A protein surface that mixes charged and nonpolar side chains poses an awkward chemical problem: a binder must cover the greasy parts without stranding charges away from water. The site considered here, on the beta chain of bacterial protocatechuate 3,4-dioxygenase, is such a surface, built from strands with loops and a short helical stretch alongside. The binder is a nanobody. All structures and outcomes below are computed, and no experiment supports any statement about binding.

The target sequence is: MDNDLIRNYAKTGDPIGERIIVHGRVLDENARPVPNTLVEIWQANAGGRYRHRKDTYLAPIDPNFGGCGRTLTDEQGCYVFRTVKPGAYPWRNWVNNWRPAHIHFSVFGSAFAQRLITQMYFEGDPLIANCPIVRTIPDPRAIDQLVAALDLNATIPLDSIAYKFDIVLRGQRSTYFENRPEGN

The starting nanobody is: QVQLVESGGGLVQAGGSLRLSCTASGYTDYIFSTAWYRQAPGKERELVAAIFVGRLTEYADSVKGRFTISRDNTKNTVSLQMDSLKPEDTAVYYCNAVLRPLRTSPTSKFWGQGTQVTVSS

Computed backbone of the complex, before any changes:
């Protein structure tokens, strides 16, 4: 697996969807870059369908899209992925209960006891406020940290929209991790 | 404060080759990406090729297989090798760099002055 989700599963052509670049840094509690950290992502295709066998949503699978990628952060703590923007989908098939577009992130390194897992959302998505999963996050500032900011300077017009998503491992400003209960 | 200097443009016959270079100088933070854009008279500026950290490259469909972007980190230089040139490749070619400062500052974008490429039939 590599960091180019547009090409890493392509069979007969490019995957369907809006091309995006997602980039950021992994930072420690002092906002210092953390190098050599494994960053993995997984996501639905542009129609909101995961390739995973448990996904029963009726949107079609994209034969050119695997939905998974990985990279190591560099010496400045940076990672970058090229992908397509995932589609929203109904949560548990409940009416009017949609998940906004999102990408799952996993972060792991040599000093980690276990993988740290979170979800990234997209700036400007109106579905975020009513997402049943986002609503379980008690601190509104933690929600804001999960929203990737549109990066106009890194955007390539008519080609790829860029989003910036920094991941803070520890401290009072740490990213909300699903598998790190409060107090740990 | 970043200065980008393009070189290598000129006049070439169709089917020929040119190599453009973009050298960054001055105070430079972390360069996230470097790209070549081009603009022909009466047309909008368009991406030609980009190289990002993490070994990602991007090419416009019209140049795939003919152009190659590469980076020399020891010289802060990004090159565009242009082979099998066509008259429709005639344009002013601009270097663009996107810098990623440390901490929370937003990215910043810088442009070179451009270099003319003319492909005669």
């Amino acid at each position: 697996m590599d960091n180019d989700l547009i090409r890493n599963y392509a069979k007969t052509g490019d995957p369907i969807g809006e091309r995006i670049i997602v980039h950021g840094r992994v930072l420690d509690e002092n906002a210092r870059p953390v190098p050599n950290t494994l960053v993995e992502i997984w996501q639905a295709n542009a129609g909101g369908r995961y390739r995973h066998r448990k996904d029963t949503y009726l949107a079609p699978i994209d034969p050119n899209f695997g939905g998974c990628g990985r990279t190591l952060t560099d010496e400045q703590g940076c990672y970058v992925f090229r992908t397509v923007k995932p589609g929203a989908y109904p949560w548990r098939n409940w009416v009017n209960n949609w998940r906004p577009a999102h990408i799952h992130f996993s972060v792991f390194g040599s000093a980690f006891a276990q993988r740290l897992i979170t979800q990234m959302y997209f700036e400007g998505d109106p579905l975020i406020a009513n997402c049943p999963i986002v609503r379980t996050i008690p601190d509104p500032r933690a929600i804001d940290q999960l929203v990737a900011a549109l990066d106009l300077n890194a955007t390539i017009p008519l080609d790829s929209i860029a989003y910036k998503f920094d991941i803070v491992l520890r401290g009072q400003r740490s990213t909300y991790f699903e598998n790190r209960p409060e107090g740990n | 404060q970043v200065q980008l200097v393009e070189s290598g443009g000129g006049l070439v016959q169709a089917g020929g080759s040119l190599r453009l270079s973009c050298t960054a100088s001055g105070y430079t933070d972390y360069i996230f990406s470097t790209a070549w854009y081009r603009q022909a008279p009466g047309k909008e500026r368009e991406l030609v090729a980009a190289i990002f950290v993490g070994r990602l490259t991007e090419y416009a469909d019209s140049v795939k297989g003919r152009f190659t972007i590469s980076r020399d980190n020891t010289k802060n230089t990004v090159s565009l090798q242009m082979d099998s040139l066509k008259p429709e490749d005639t344009a002013v070619y601009y270097c663009n760099a996107v810098l990623r400062p440390l901490r929370t500052s937003p990215t910043s974008k810088f442009w070179g002055q451009g270099t003319q490429v003319t492909v005669s039939s």

Residues are numbered sequentially along each chain, with no antibody numbering scheme. In the starting model, the nanobody's CDR1 and CDR2 lie against target strand residues such as I21, H23 and V80, while CDR3 reaches target R25, N153 and D166. Each step mutates the baseline, the best design so far, and is judged against it.

The first step is L102F, in CDR3. This variant is predicted to behave as a severely compromised binder. The original leucine only grazes target R25 and Q76, and with phenylalanine the nanobody cannot be placed reliably on the target. A rigid ring may be hard to accommodate here, although such light contacts do little to explain so large a loss. The leucine stays.

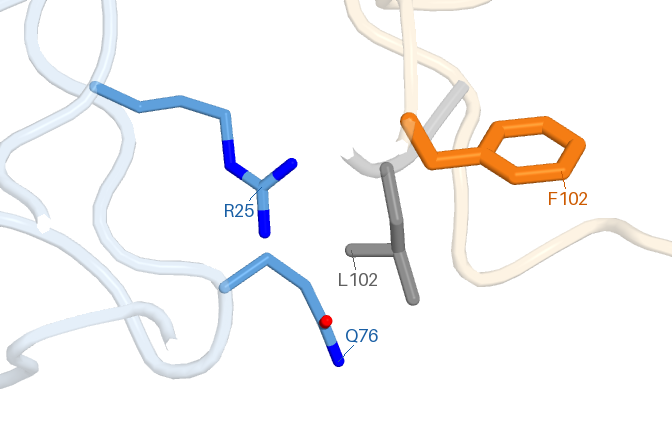
L102F beside target R25 and Q76, with the old side chain in gray, the new one in orange and target residues in blue. Only one of the repeated predictions is pictured each time, with dashes for its possible hydrogen bonds; a bond that most other predictions lack is treated as absent in the text.

Next, T57Y in CDR2 registers as probably making no difference to predicted affinity. The threonine hydrogen-bonds to target R82 through its backbone, whereas the tyrosine merely brushes target R7 and R82. Neither that bond nor the added ring seems to matter much, and the baseline is unchanged.

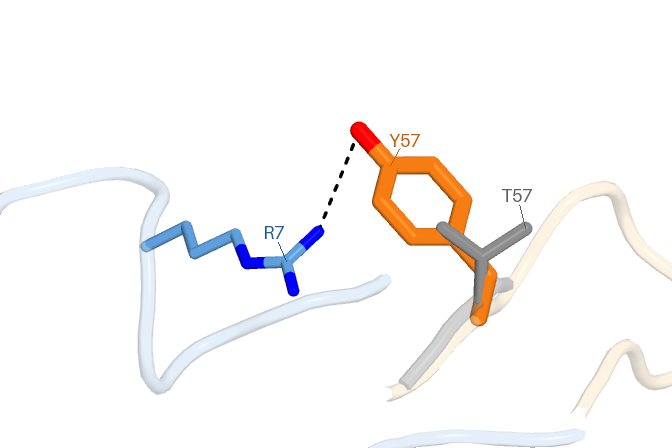
T57Y shown with target R7.

For the Y30R variant, in CDR1, predicted affinity falls relative to the baseline. The tyrosine hydrogen-bonds to target D74 and rests against D74, Q76 and C78. Arginine might seem a natural partner for an aspartate, but it makes no lasting contact with the target, and the backbone hydrogen bond from binder G54 to target N3 also disappears. A flat ring with a polar tip apparently suits this spot better than a flexible cation, so Y30 is retained.

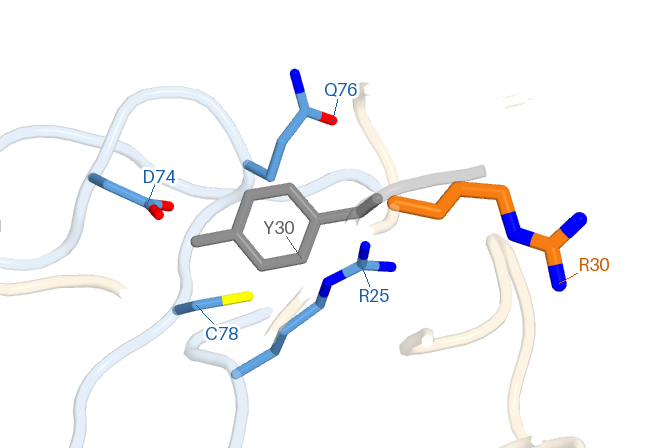
Y30R among target R25, D74, Q76 and C78.

Following E58S in CDR2 together with K109H in CDR3, modelled binding is sharply reduced. In the baseline, binder E58 forms salt bridges with target R19 and R82 while lying close to the like charge of D159, and binder K109 leans on target N153. The double mutant yields no dependable complex. This step alone cannot apportion the blame, and both mutations are dropped.

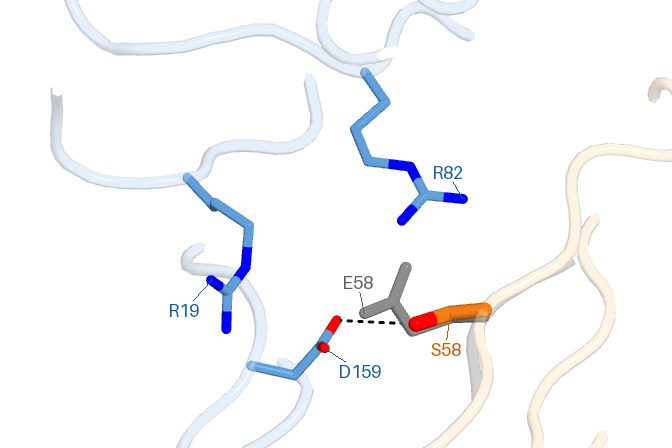
E58S with target R19, R82 and D159.

With F52W in CDR2, binding is expected to decrease steeply. The phenylalanine sits against target I21 and I156, a purely hydrocarbon contact, and the tryptophan variant has no well-defined binding position. Indole is larger than a phenyl ring and carries a polar NH, either of which could spoil the fit between these isoleucines. F52 remains.

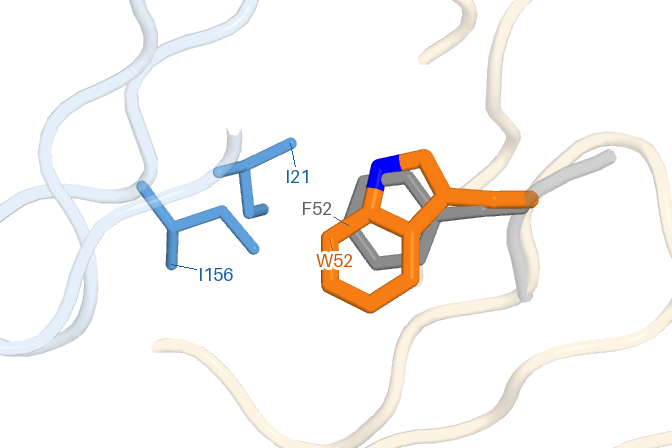
F52W, laid onto the earlier design's pose, with target I21 and I156.

Taken on its own, V53I in CDR2 appears to favor binding in the model. Valine is at the limit of contact with target D74 and V80, while isoleucine settles against C78 and V80. The extra methylene probably closes a small gap over these nonpolar strand residues while preserving the branched shape of the side chain. V53I enters the baseline.

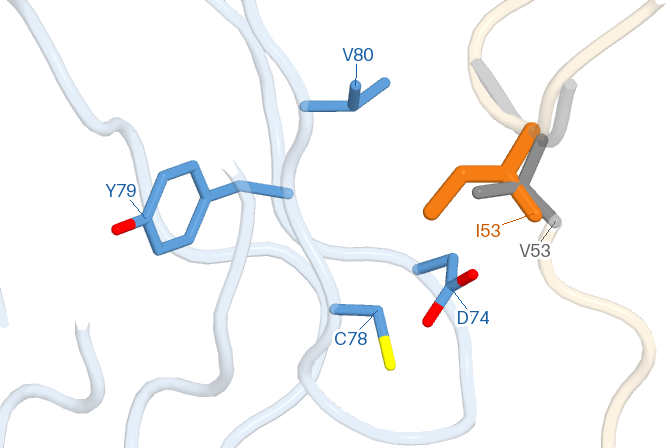
V53I near target D74, C78, Y79 and V80.

Variant L56F, also in CDR2, is predicted to be a much poorer binder than this new baseline. The leucine nestles among target N3, D4, V80 and R82, where the amino-terminal segment meets a strand. With phenylalanine, no trustworthy arrangement of the complex emerges. Since both residues are hydrophobic, the likely difficulty is size or shape, and the mutation is set aside.

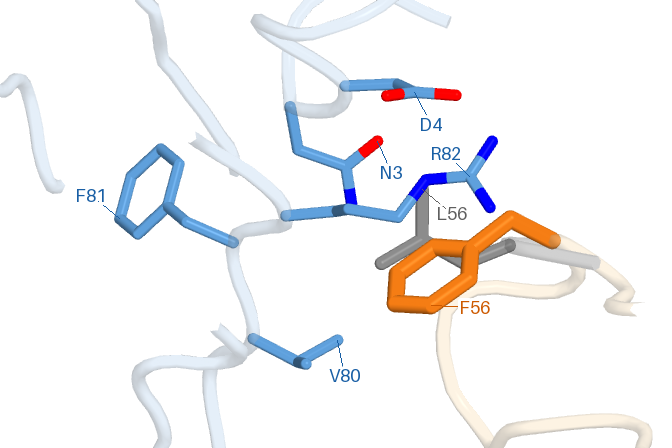
L56F among target N3, D4, V80, F81 and R82.

The CDR2 pair R55K and L56P signals a possible large loss of predicted affinity. Binder R55 touches target M1, and L56 occupies the niche just described; after the change, the binding mode is uncertain. Lysine keeps the positive charge, whereas proline shortens the side chain and constrains the backbone. Proline is therefore the likelier culprit, but the effects are not separated, and neither mutation is kept.

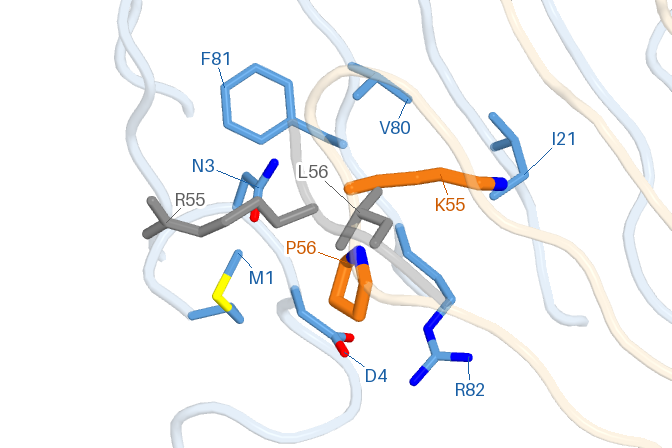
L56P and R55K, laid onto the earlier design's pose, with target M1, N3, D4, V80 and R82.

For K109H alone, computed affinity falls far below the baseline. The lysine lies along target N153, and the histidine variant finds no reliable placement. Histidine is shorter, stiffer and mostly neutral, so reach or positive charge may matter here. This mutation could by itself account for the earlier loss with E58S and K109H, which leaves the effect of that serine unknown. K109 stays in the baseline.

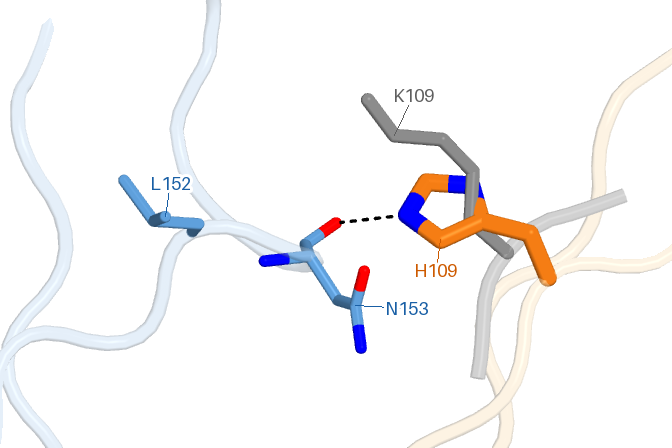
K109H beside target L152 and N153.

Following L56R in CDR2 and R100Q in CDR3, predicted binding is greatly reduced. Binder R100 lies across target G24, R25 and K164 and forms a salt bridge with D166, despite the positive charges nearby. Glutamine cannot supply that ion pair, and arginine at position 56 would bring a cation close to target R82. Either change might explain why the variant lacks a credible docked structure. Both are discarded.

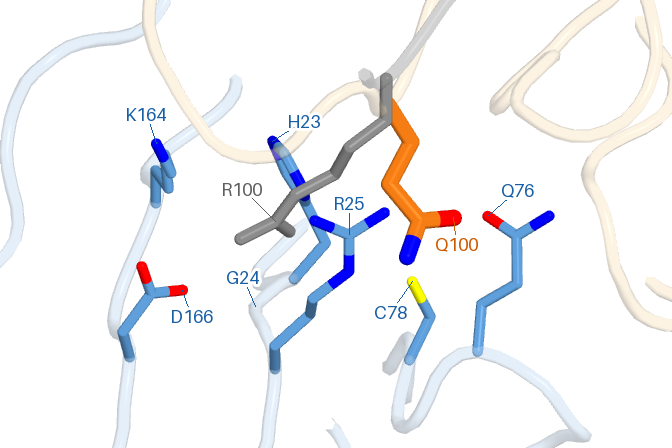
R100Q, laid onto the earlier design's pose, with target G24, R25, K164 and D166.

Once L102G is introduced, binding is expected to decrease. In the current baseline, L102 hydrogen-bonds through its backbone to target R25 and rests its side chain on Q76. Glycine keeps the bond but loses the Q76 contact, and it may also loosen CDR3. New contacts from binder R103 to target L27 and A31, and from binder E58 to target R82, evidently do not compensate. With phenylalanine also disfavored, a medium-sized side chain seems appropriate, and leucine is retained.

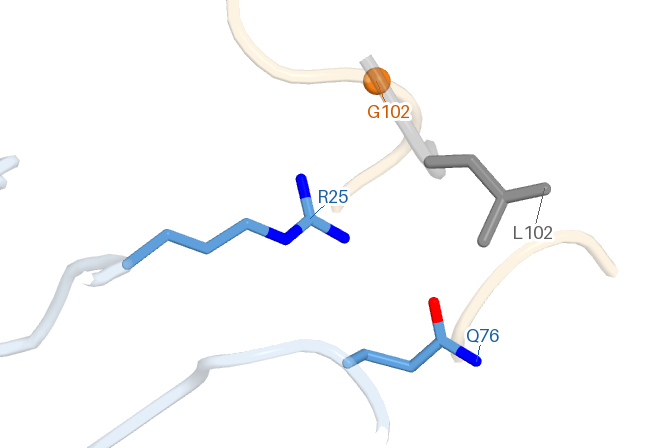
L102G with target R25 and Q76.

On its own, F32V in CDR1 appears to disfavor modelled binding strongly. The phenylalanine spans target H23, V80 and A154, linking the strands to the helical stretch. The valine variant gives no convincing complex. Although equally nonpolar in character, valine is presumably too short to bridge these residues, so F32 is kept.

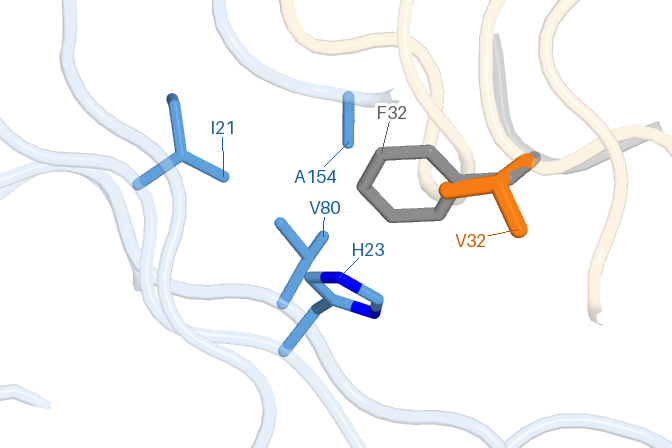
F32V, laid onto the earlier design's pose, with target I21, H23, V80 and A154.

Variant L56K is predicted to behave as a badly weakened binder. The leucine's contacts with target N3, D4, V80 and R82 give way to an interface that cannot be modelled with confidence. Target D4 might offer lysine a partner, but V80 is nonpolar and R82 is positive. Together with L56F, this suggests that the niche selects for both the shape and the neutrality of leucine, which stays.

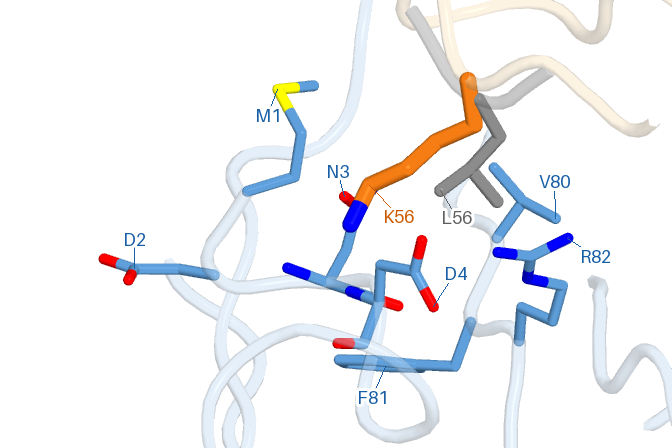
L56K, laid onto the earlier design's pose, with target N3, D4, V80 and R82.

The mutation E58L in CDR2 points to a possible gain in predicted affinity. Glutamate forms salt bridges with target R19 and R82 but also presses against the negatively charged D159. Leucine gives up the salt bridges, avoids the repulsion and lies against R82. A plausible reading is that the ion pairs do not repay the cost of partly burying one carboxylate beside another, while leucine can use the hydrocarbon stem of the arginine. E58L joins V53I in the baseline.

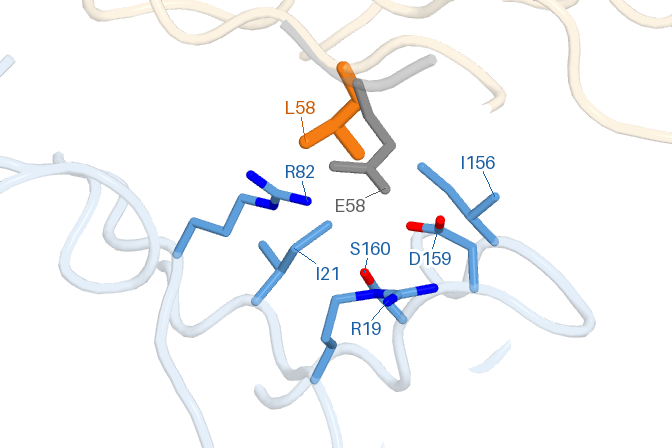
E58L among target R19, I21, R82, I156 and D159.

For the I53H variant, expected affinity falls. Isoleucine contacts target C78 and V80, and histidine extends this to D74 and Y79, while binder F52 gains contact with V80. However, binder G54 and L102 lose their backbone hydrogen bonds to target N3 and R25, respectively. The polar ring may shift the nanobody slightly, showing how a wider footprint can accompany a poorer fit. I53 is retained.

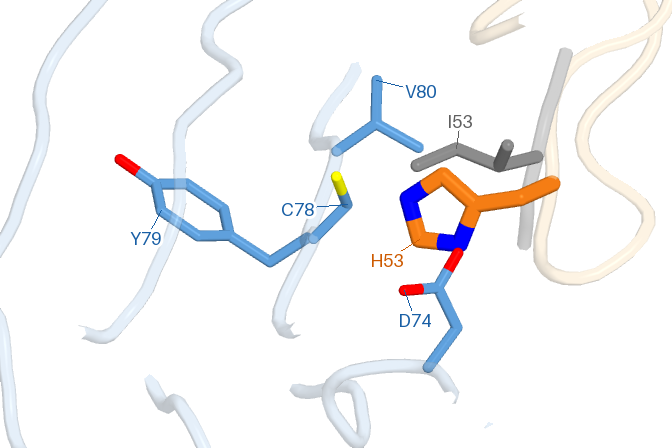
I53H with target D74, C78, Y79 and V80.

Following G54L in CDR2 and K109R in CDR3, predicted binding is enhanced. Position 54 keeps its backbone hydrogen bond to target N3, and the new leucine covers D74, Y79 and V80, which glycine cannot do. Arginine preserves the lysine's contact with target N153 and adds hydrogen bonds to the backbone of N153 and T155, as its long reach and guanidinium group allow. Both changes are chemically reasonable, but neither is tested alone, so the gain belongs to the pair. Both are carried forward.

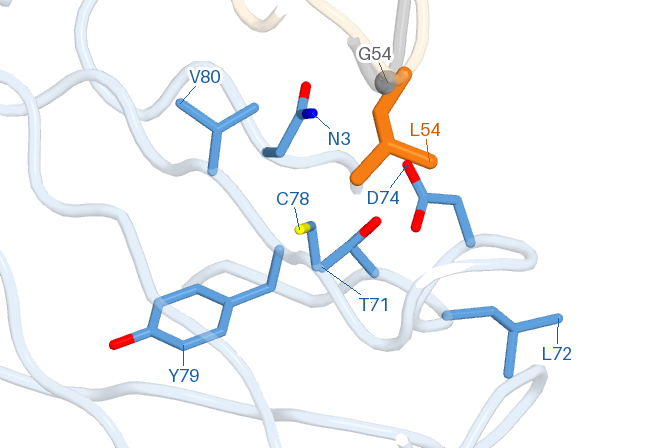
G54L among target N3, D74, C78, Y79 and V80.

The best design overall thus carries V53I, G54L, E58L and K109R. It is predicted to bind far better than the starting nanobody, and its interface is modelled with confidence.

Its sequence is: QVQLVESGGGLVQAGGSLRLSCTASGYTDYIFSTAWYRQAPGKERELVAAIFILRLTLYADSVKGRFTISRDNTKNTVSLQMDSLKPEDTAVYYCNAVLRPLRTSPTSRFWGQGTQVTVSS

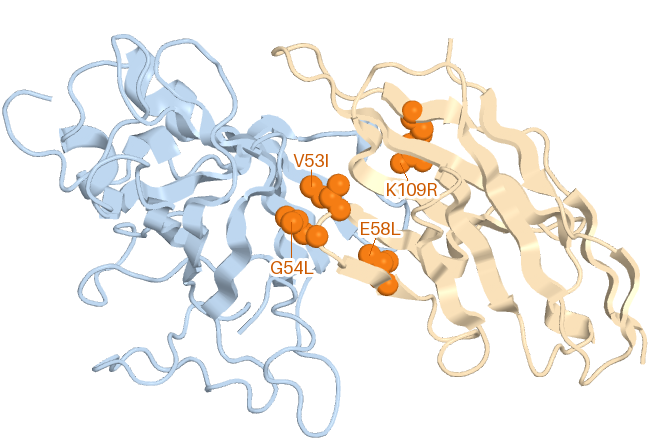
The whole final complex, with the target in pale blue, the binder in pale orange and the side chains that differ from the start as orange spheres.

For this target, the predictions favor well-fitted nonpolar side chains around target V80 and the neighboring isoleucines. Binder positions 32 and 52 prefer phenylalanine, 53 isoleucine and 56 leucine, while leucine at 58 suits the charged patch by target R82 and D159 better than glutamate does. Around this core, the favored design has tyrosine at 30 to meet target D74 and leucine at 102 beside R25 and Q76. A long cation at 109 serves target N153; arginine there and leucine at 54 are supported as a pair. Binder R100 keeps its salt bridge to target D166, though its importance is not isolated, and position 57 tolerates either threonine or tyrosine.

The predictions argue against larger rings at binder positions 52, 56 and 102, against shrinking 32 or 102, against positive charge at 30 or 56, and against histidine at 53 or 109. On this mixed surface, they favor matching the size and shape of each side chain to its niche over adding bulk or pairing every charge.